A phenylalanine on a helix of RelE, a bacterial addiction module toxin, lay among lysines and a leucine at the site examined here, close to a strand of the same protein. RelE was the target, and the binder was a nanobody whose variants were ranked one at a time. All structures, and the effect of every substitution on binding, came from computational prediction rather than measurement.

Target sequence: MSFSVIPSDKFKKEAKRLSKKYASLKEELTELNNTLSNTPETGTPLGSDTYKIRLAIKSKGKGKRGGGRVITYVMKANKEVYLLTIYDKSEFENIDDRSLKNIIQSLNLED

Starting nanobody sequence: QWQLVESGGGLVQAGGSLRLSCTASGFTVDDYAMGWYRQTAGNEREWVAFIDIFGIEQYADSVKGRFTISRDNAKNTVYLQMNSLKPEDTAVYYCAASRAVDINGPSGKLYWGQGTPVTVSS

Predicted starting complex, target first:
């Protein structure tokens, strides 16, 4: 079962910012895209079809446990996984529920 | 609102080269996955190459080493440089764009241009 992986505007902005800091990040995100396409429910469930994924960032280079974090939202009916945001663990530990709900609402299109 | 316009197709001898262009309007080519497909009569469109939202290029095995995808952000244009052309490269070539990370996803919605025909004679 294969899913389409779709970045939110927030994810694209943050991924561009972090890619300037971490040269390896683009390769790691490409690998994550492949994983999510085949295994959409990767990571730790946060509820409401959202997941938190720990992403090792090789160019941080310190052997640290926490590299990046990617938050996803799985729409099984559409076979879509949305990349809601990405952050560096050193910036903050978690993203709040209100921010996640706002990002998810911005993904809906009128039918 | 999104438009993709291909150009640069034509008739070329085997072993020759062509450069296809795809000019976009309504969006910026470096913010979205962009790619090229081709189609022969009676068949489904076949993926040829893409450049993902991170700038990573991928190519179908049949064109690796011969075709190169690139972007010119100043002209909002994506190119497909096709070298060492073979008769089996004959097809209508389509530019495609996606909101997904890449255009090779199984269920992603693609936006298509009108196509530009390429004929490679033996």

Residues were numbered sequentially along each chain, without an antibody numbering scheme. In the starting model, binder Asp31 in CDR1 formed a salt bridge with target Lys16. In CDR2, Ile53 rested on target Pro7, and Phe54 lay against target Phe11, Lys26 and Leu29. In CDR3, Val101 made a backbone hydrogen bond with the target strand at Val5, and Asp102 hydrogen-bonded to target Asn33. Each candidate was compared with the baseline, meaning the best design up to that point.

The first candidate, Asp31Tyr, replaced the CDR1 aspartate that paired with target Lys16. The predicted interaction between the target and this variant suffered severely, and the starting design remained the baseline. The variant could not be placed on the target with confidence, so the tyrosine had no interpretable contacts. A bulky, largely nonpolar ring may have been a poor match for this lysine-rich surface.

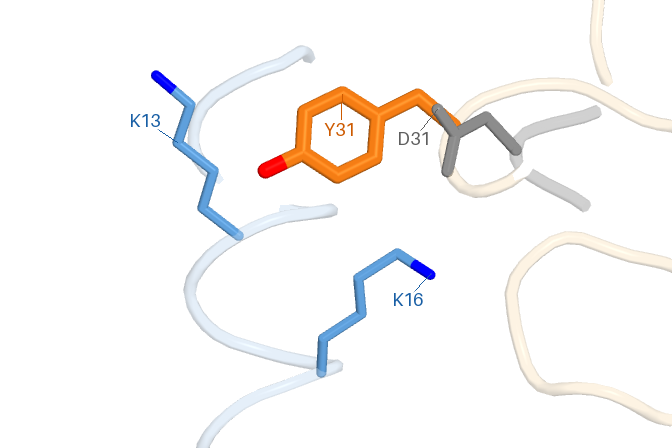
Asp31Tyr is shown near target Lys13 and Lys16, with the old side chain in gray, the new one in orange and target residues in blue. These views use one predicted model apiece and draw its polar contacts as dashes; some don't hold up in repeat predictions, and the text doesn't count them.

Asp52Leu altered a CDR2 aspartate that only grazed target Thr30. With the leucine introduced, the computed affinity fell sharply, and the substitution was dropped. No reliable binding arrangement emerged. Leucine resembles aspartate in size but has no polar group on its side chain, which suggested that the carboxylate mattered more than its marginal contact implied.

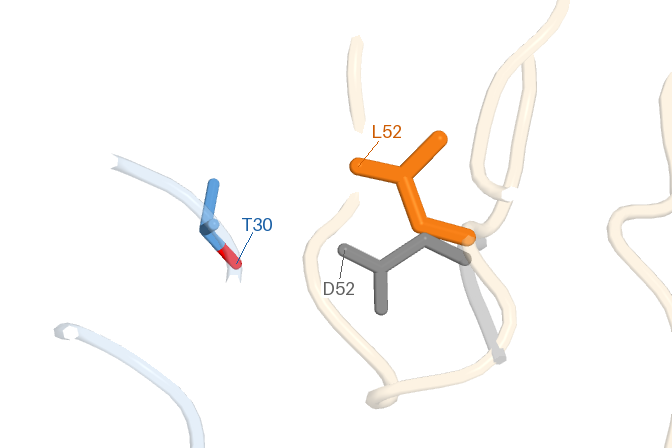
Asp52Leu is shown beside target Thr30.

Gly105Ser added a small side chain at a CDR3 position that had no consistent contact with the target. Its effect was to boost predicted binding, and this candidate became the baseline. The serine packed against target Ser4 on the strand. Elsewhere, binder Ile56 gained contact with target Lys26, while binder Pro106 lost contact with target Phe3. The gain may have reflected the added packing, a less flexible loop once glycine was gone, or both.

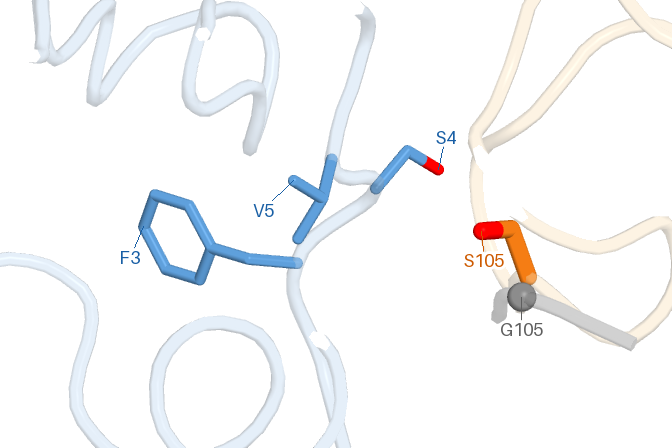
Gly105Ser is shown with target Phe3, Ser4 and Val5.

Asp52Gly removed the side chain of binder Asp52, which in the new baseline hydrogen-bonded to target Thr30. Once glycine was in place, the binder was predicted to hold the target far more loosely, so the aspartate was retained. Gly52 made no persistent contact with the target. Loss of the carboxylate was a likely cause, possibly compounded by greater flexibility in CDR2.

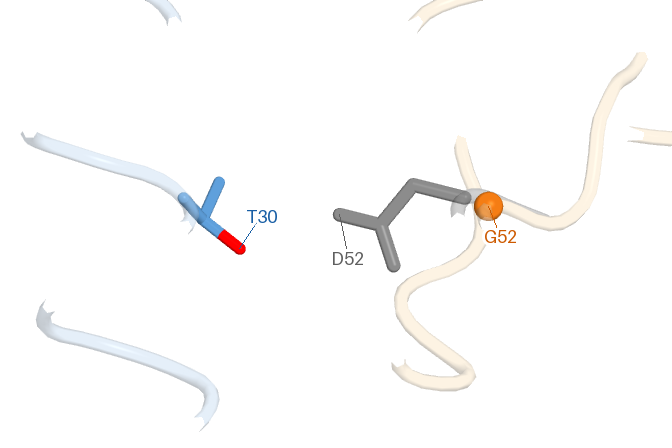
Asp52Gly is shown next to target Thr30.

Phe54Ser exchanged the CDR2 ring that lay against target Phe11, Lys26, Leu29 and Thr30 for a small hydroxyl-bearing side chain. When this substitution was made, the binder was expected to bind much worse, and the baseline stood. The modelled complex was too uncertain to assign contacts. Serine probably could not cover the nonpolar patch formed by the target's phenylalanine, its leucine and the hydrocarbon stem of its lysine.

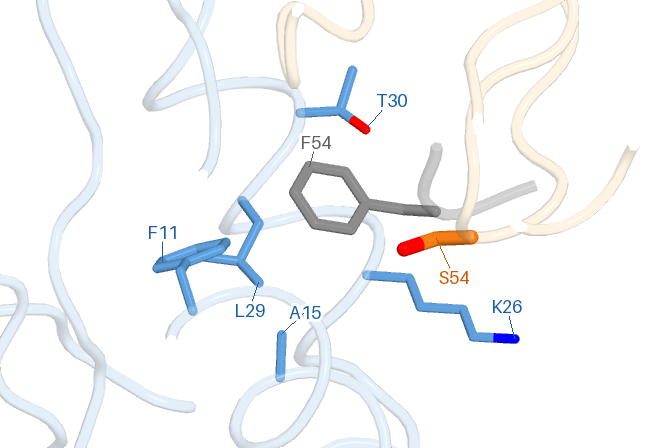
Phe54Ser is laid onto the earlier design's pose, with target Phe11, Ala15, Lys26, Leu29 and Thr30.

Ile56Gly deleted a CDR2 side chain that rested on target Lys26 and Thr30. The modelled interaction with the target suffered, and the candidate was set aside. The glycine had no lasting contact with the helix. The isoleucine therefore appeared to supply useful packing beside binder Phe54, although the penalty was smaller than that for replacing the ring with serine.

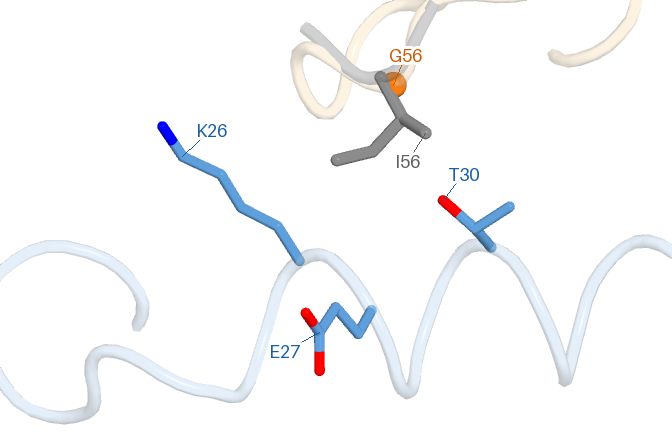
Ile56Gly is shown with target Lys26, Glu27 and Thr30.

Asp102Gln lengthened and neutralized the CDR3 residue that hydrogen-bonded to target Asn33. With the glutamine introduced, predicted affinity held about steady, and the baseline kept Asp102. Gln102 preserved the hydrogen bond and also packed against the same asparagine. Because an amide can pair with either a carboxylate or another amide, the negative charge seemed dispensable here, and the extra packing brought no evident benefit.

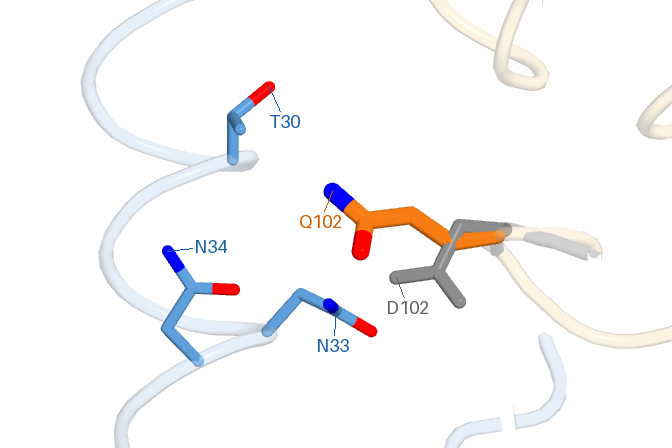
Asp102Gln is shown with target Thr30, Asn33 and Asn34.

Phe54Asp put a carboxylate in place of the ring that contacted target Phe11, Lys26, Leu29 and Thr30. What this did was greatly reduce computed binding, and it was not carried forward. The variant had no dependable placement on the target. Although target Lys26 offered a positive charge nearby, any attraction was probably outweighed by lost nonpolar packing and the cost of stripping water from an aspartate.

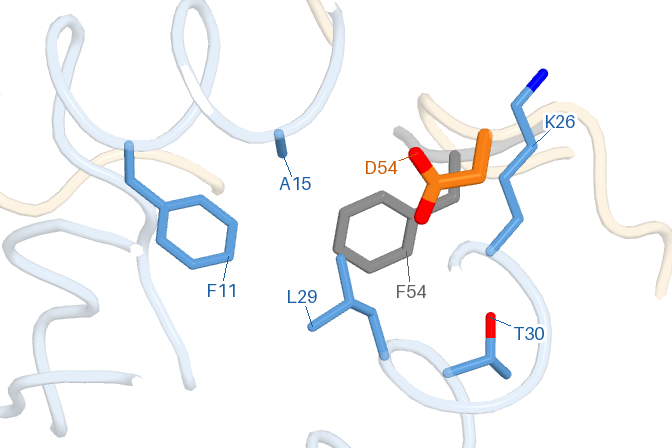
Phe54Asp is superimposed on the earlier design's pose, with target Phe11, Ala15, Lys26, Leu29 and Thr30.

Phe54Val replaced the same ring, seated on the patch around target Phe11 and Leu29, with a smaller branched hydrocarbon. Once valine was in place, the binder was predicted to bind about as before, and Phe54 stayed in the baseline. Val54 packed against target Ala15, Ser19 and Lys26 and made a backbone hydrogen bond to that lysine. Binder Arg99 also gained a salt bridge with target Glu110. An aromatic ring was thus apparently not essential, since a branched nonpolar group found alternative packing, though the new salt bridge may have offset some loss.

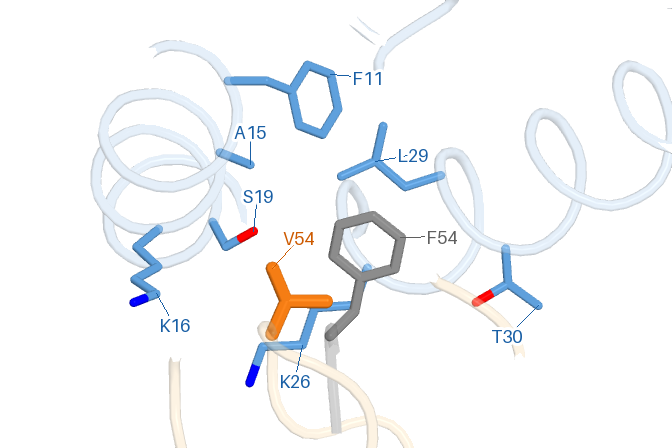
Phe54Val is shown among target Phe11, Ala15, Lys16, Ser19, Lys26, Leu29 and Thr30.

Asp31Ile placed a branched hydrocarbon at the CDR1 position that formed the salt bridge with target Lys16. When this change was made, the binder was expected to bind far worse, and the baseline was unchanged. Ile31 made only a backbone hydrogen bond to target Lys12. As with tyrosine, the likely difficulty was a bulky, nonpolar group beside charged lysines, with nothing to make up for the salt bridge.

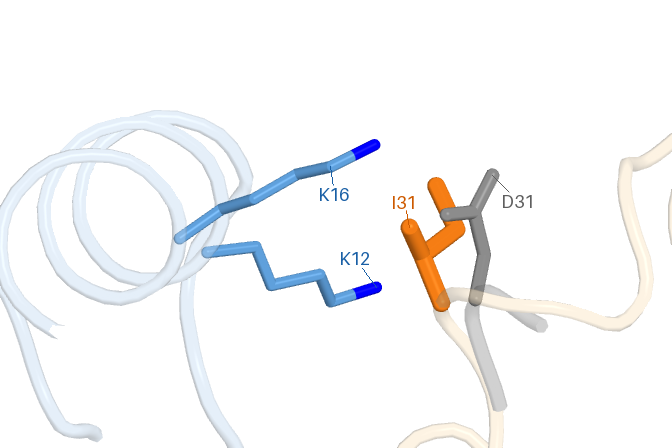
Asp31Ile is shown with target Lys12 and Lys16.

Asp31Ser exchanged that same partner of target Lys16 for a small, neutral, polar residue. The predicted interaction with the target was essentially unaffected, and the baseline kept the aspartate. Like the isoleucine, Ser31 lacked the salt bridge and made a backbone hydrogen bond to target Lys12, so contacts alone did not explain their different outcomes. The comparison suggested that small size and polarity counted for more than charge at this position.

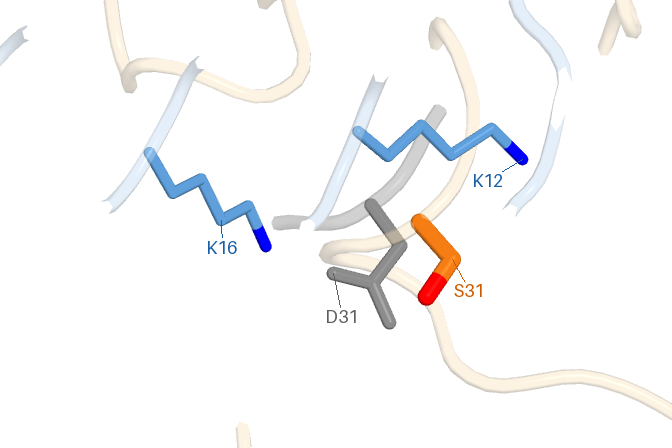
Asp31Ser is shown beside target Lys12 and Lys16.

Gly108Val altered a CDR3 glycine whose backbone hydrogen-bonded to target Ser4. With the valine introduced, computed affinity rose, and the substitution joined Gly105Ser in the baseline. Val108 packed against target Ile6 in place of the earlier hydrogen bond, and binder Pro106 lost its contact with target Ser2 in this model. Covering a hydrophobic side chain on the strand plausibly gave more than those contacts had, and the branched residue may also have stiffened the loop.

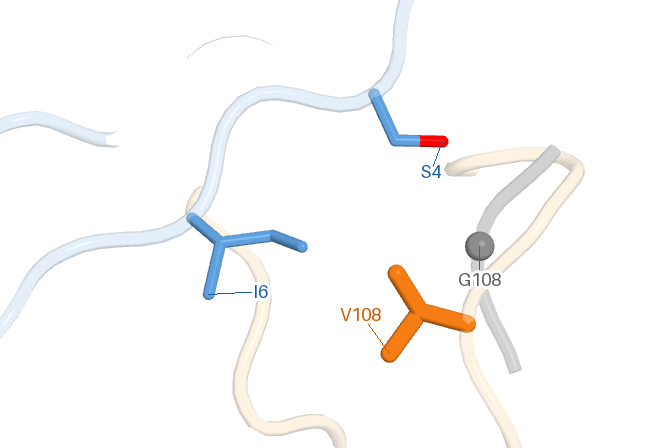
Gly108Val is shown with target Ser4 and Ile6.

Asn104Leu changed a CDR3 residue that did not consistently touch the target. Its effect was to strengthen predicted binding, and the baseline became Asn104Leu/Gly105Ser/Gly108Val. The leucine made no regular contact with the target either, so the contacts did not account for the gain. An influence on the shape of the loop was possible but was not demonstrated.

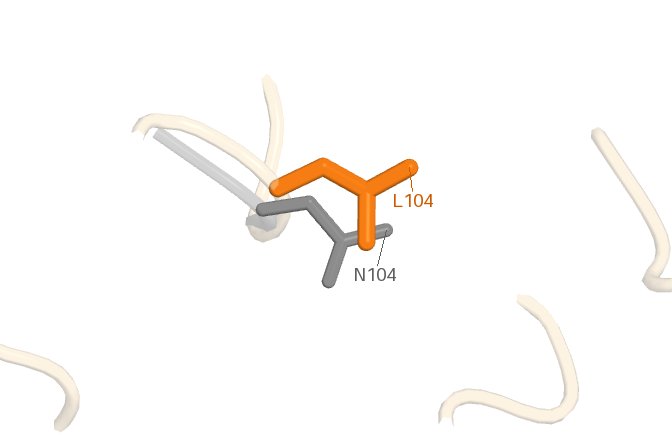
Asn104Leu is shown with no target residue near enough to be drawn.

Phe54Ala trimmed to a methyl group the side chain that lay against target Phe11, Lys26, Leu29 and Thr30. Once alanine was in place, the binder was modelled as binding much more loosely, and the candidate was discarded. No trustworthy pose was obtained. Taken with the serine, aspartate and valine results, this implied that the position needed both nonpolar character and enough bulk to reach the target surface.

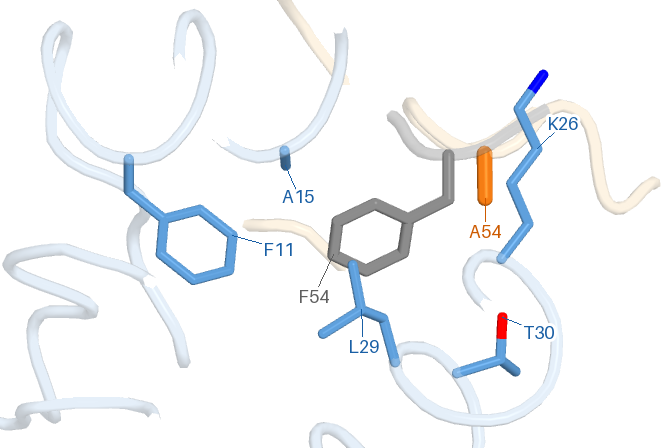
Phe54Ala is shown with target Phe11, Ala15, Lys26, Leu29 and Thr30.

Asp52Ala removed the CDR2 carboxylate that hydrogen-bonded to target Thr30. When this substitution was made, the binder was predicted to bind far worse, and the baseline was retained. Ala52 had no stable contact with the target. Binder Phe54 lost its packing with target Thr30, binder Ile56 parted from target Glu27, and binder Asp102 lost its hydrogen bond to target Asn33. In exchange, binder Val101 met target Pro7, and binder Ser107 hydrogen-bonded to the backbone of target Lys79. These scattered changes suggested that the aspartate helped seat the binder along the helix.

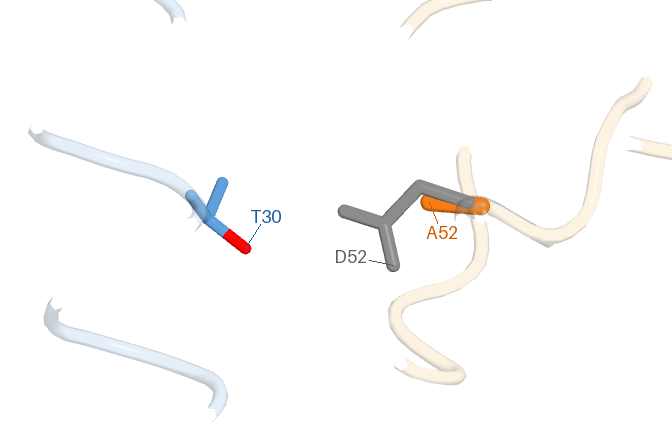
Asp52Ala is shown near target Thr30.

Asp52His replaced the same hydrogen-bonding partner of target Thr30 with a larger polar ring. The computed interaction with the target suffered heavily, and the substitution was not kept. His52 still hydrogen-bonded to target Thr30 and also packed against it. However, binder Phe54 lost contact with that threonine, and binder Ile56 lost target Lys26 and Glu27, while binder Val101 gained target Pro7. A hydrogen bond alone was evidently insufficient. Given the leucine, glycine and alanine results, the position appeared to favor the compact shape and perhaps the charge of aspartate.

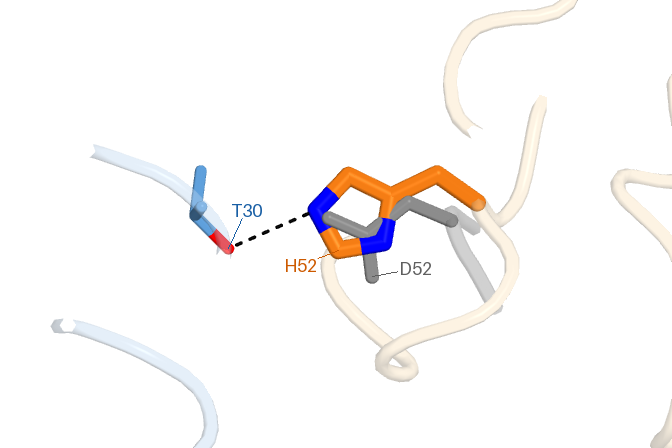
Asp52His is shown with target Thr30.

The best design overall was Asn104Leu/Gly105Ser/Gly108Val, which ranked far above the starting nanobody in predicted binding and had a confidently modelled interface.

Final nanobody sequence: QWQLVESGGGLVQAGGSLRLSCTASGFTVDDYAMGWYRQTAGNEREWVAFIDIFGIEQYADSVKGRFTISRDNAKNTVYLQMNSLKPEDTAVYYCAASRAVDILSPSVKLYWGQGTPVTVSS

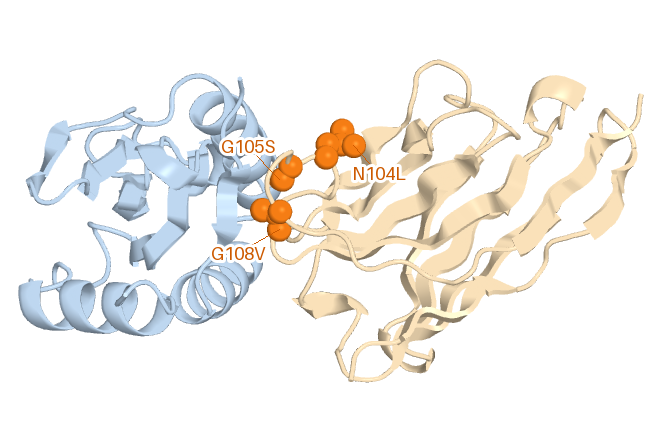
The whole final complex is shown with the target in pale blue, the binder in pale orange and the Asn104Leu/Gly105Ser/Gly108Val side chains as orange spheres.

Overall, the predictions favored a binder that held the target's helices with CDR1 and CDR2 and ran CDR3 along its strand. In CDR2, they favored aspartate at position 52 for the hydrogen bond to target Thr30, a substantial nonpolar side chain at 54 near target Phe11, Lys26 and Leu29 (phenylalanine, with valine about equal), and isoleucine over glycine at 56. In CDR1, where Asp30 and Asp31 both paired with target Lys16 in the final model, position 31 suited a small polar residue, either aspartate or serine.

In CDR3, the favored design kept the backbone pairing of Val101 with target Val5, and either aspartate or glutamine at 102 served as a partner for target Asn33. All the predicted gains came from this loop: serine at 105 against target Ser4, valine at 108 against target Ile6, and leucine at 104 for reasons the contacts left open. The predictions disfavored bulky, largely nonpolar residues at binder position 31, every tested replacement of Asp52, alanine, serine or aspartate at 54, and removal of the side chain at 56.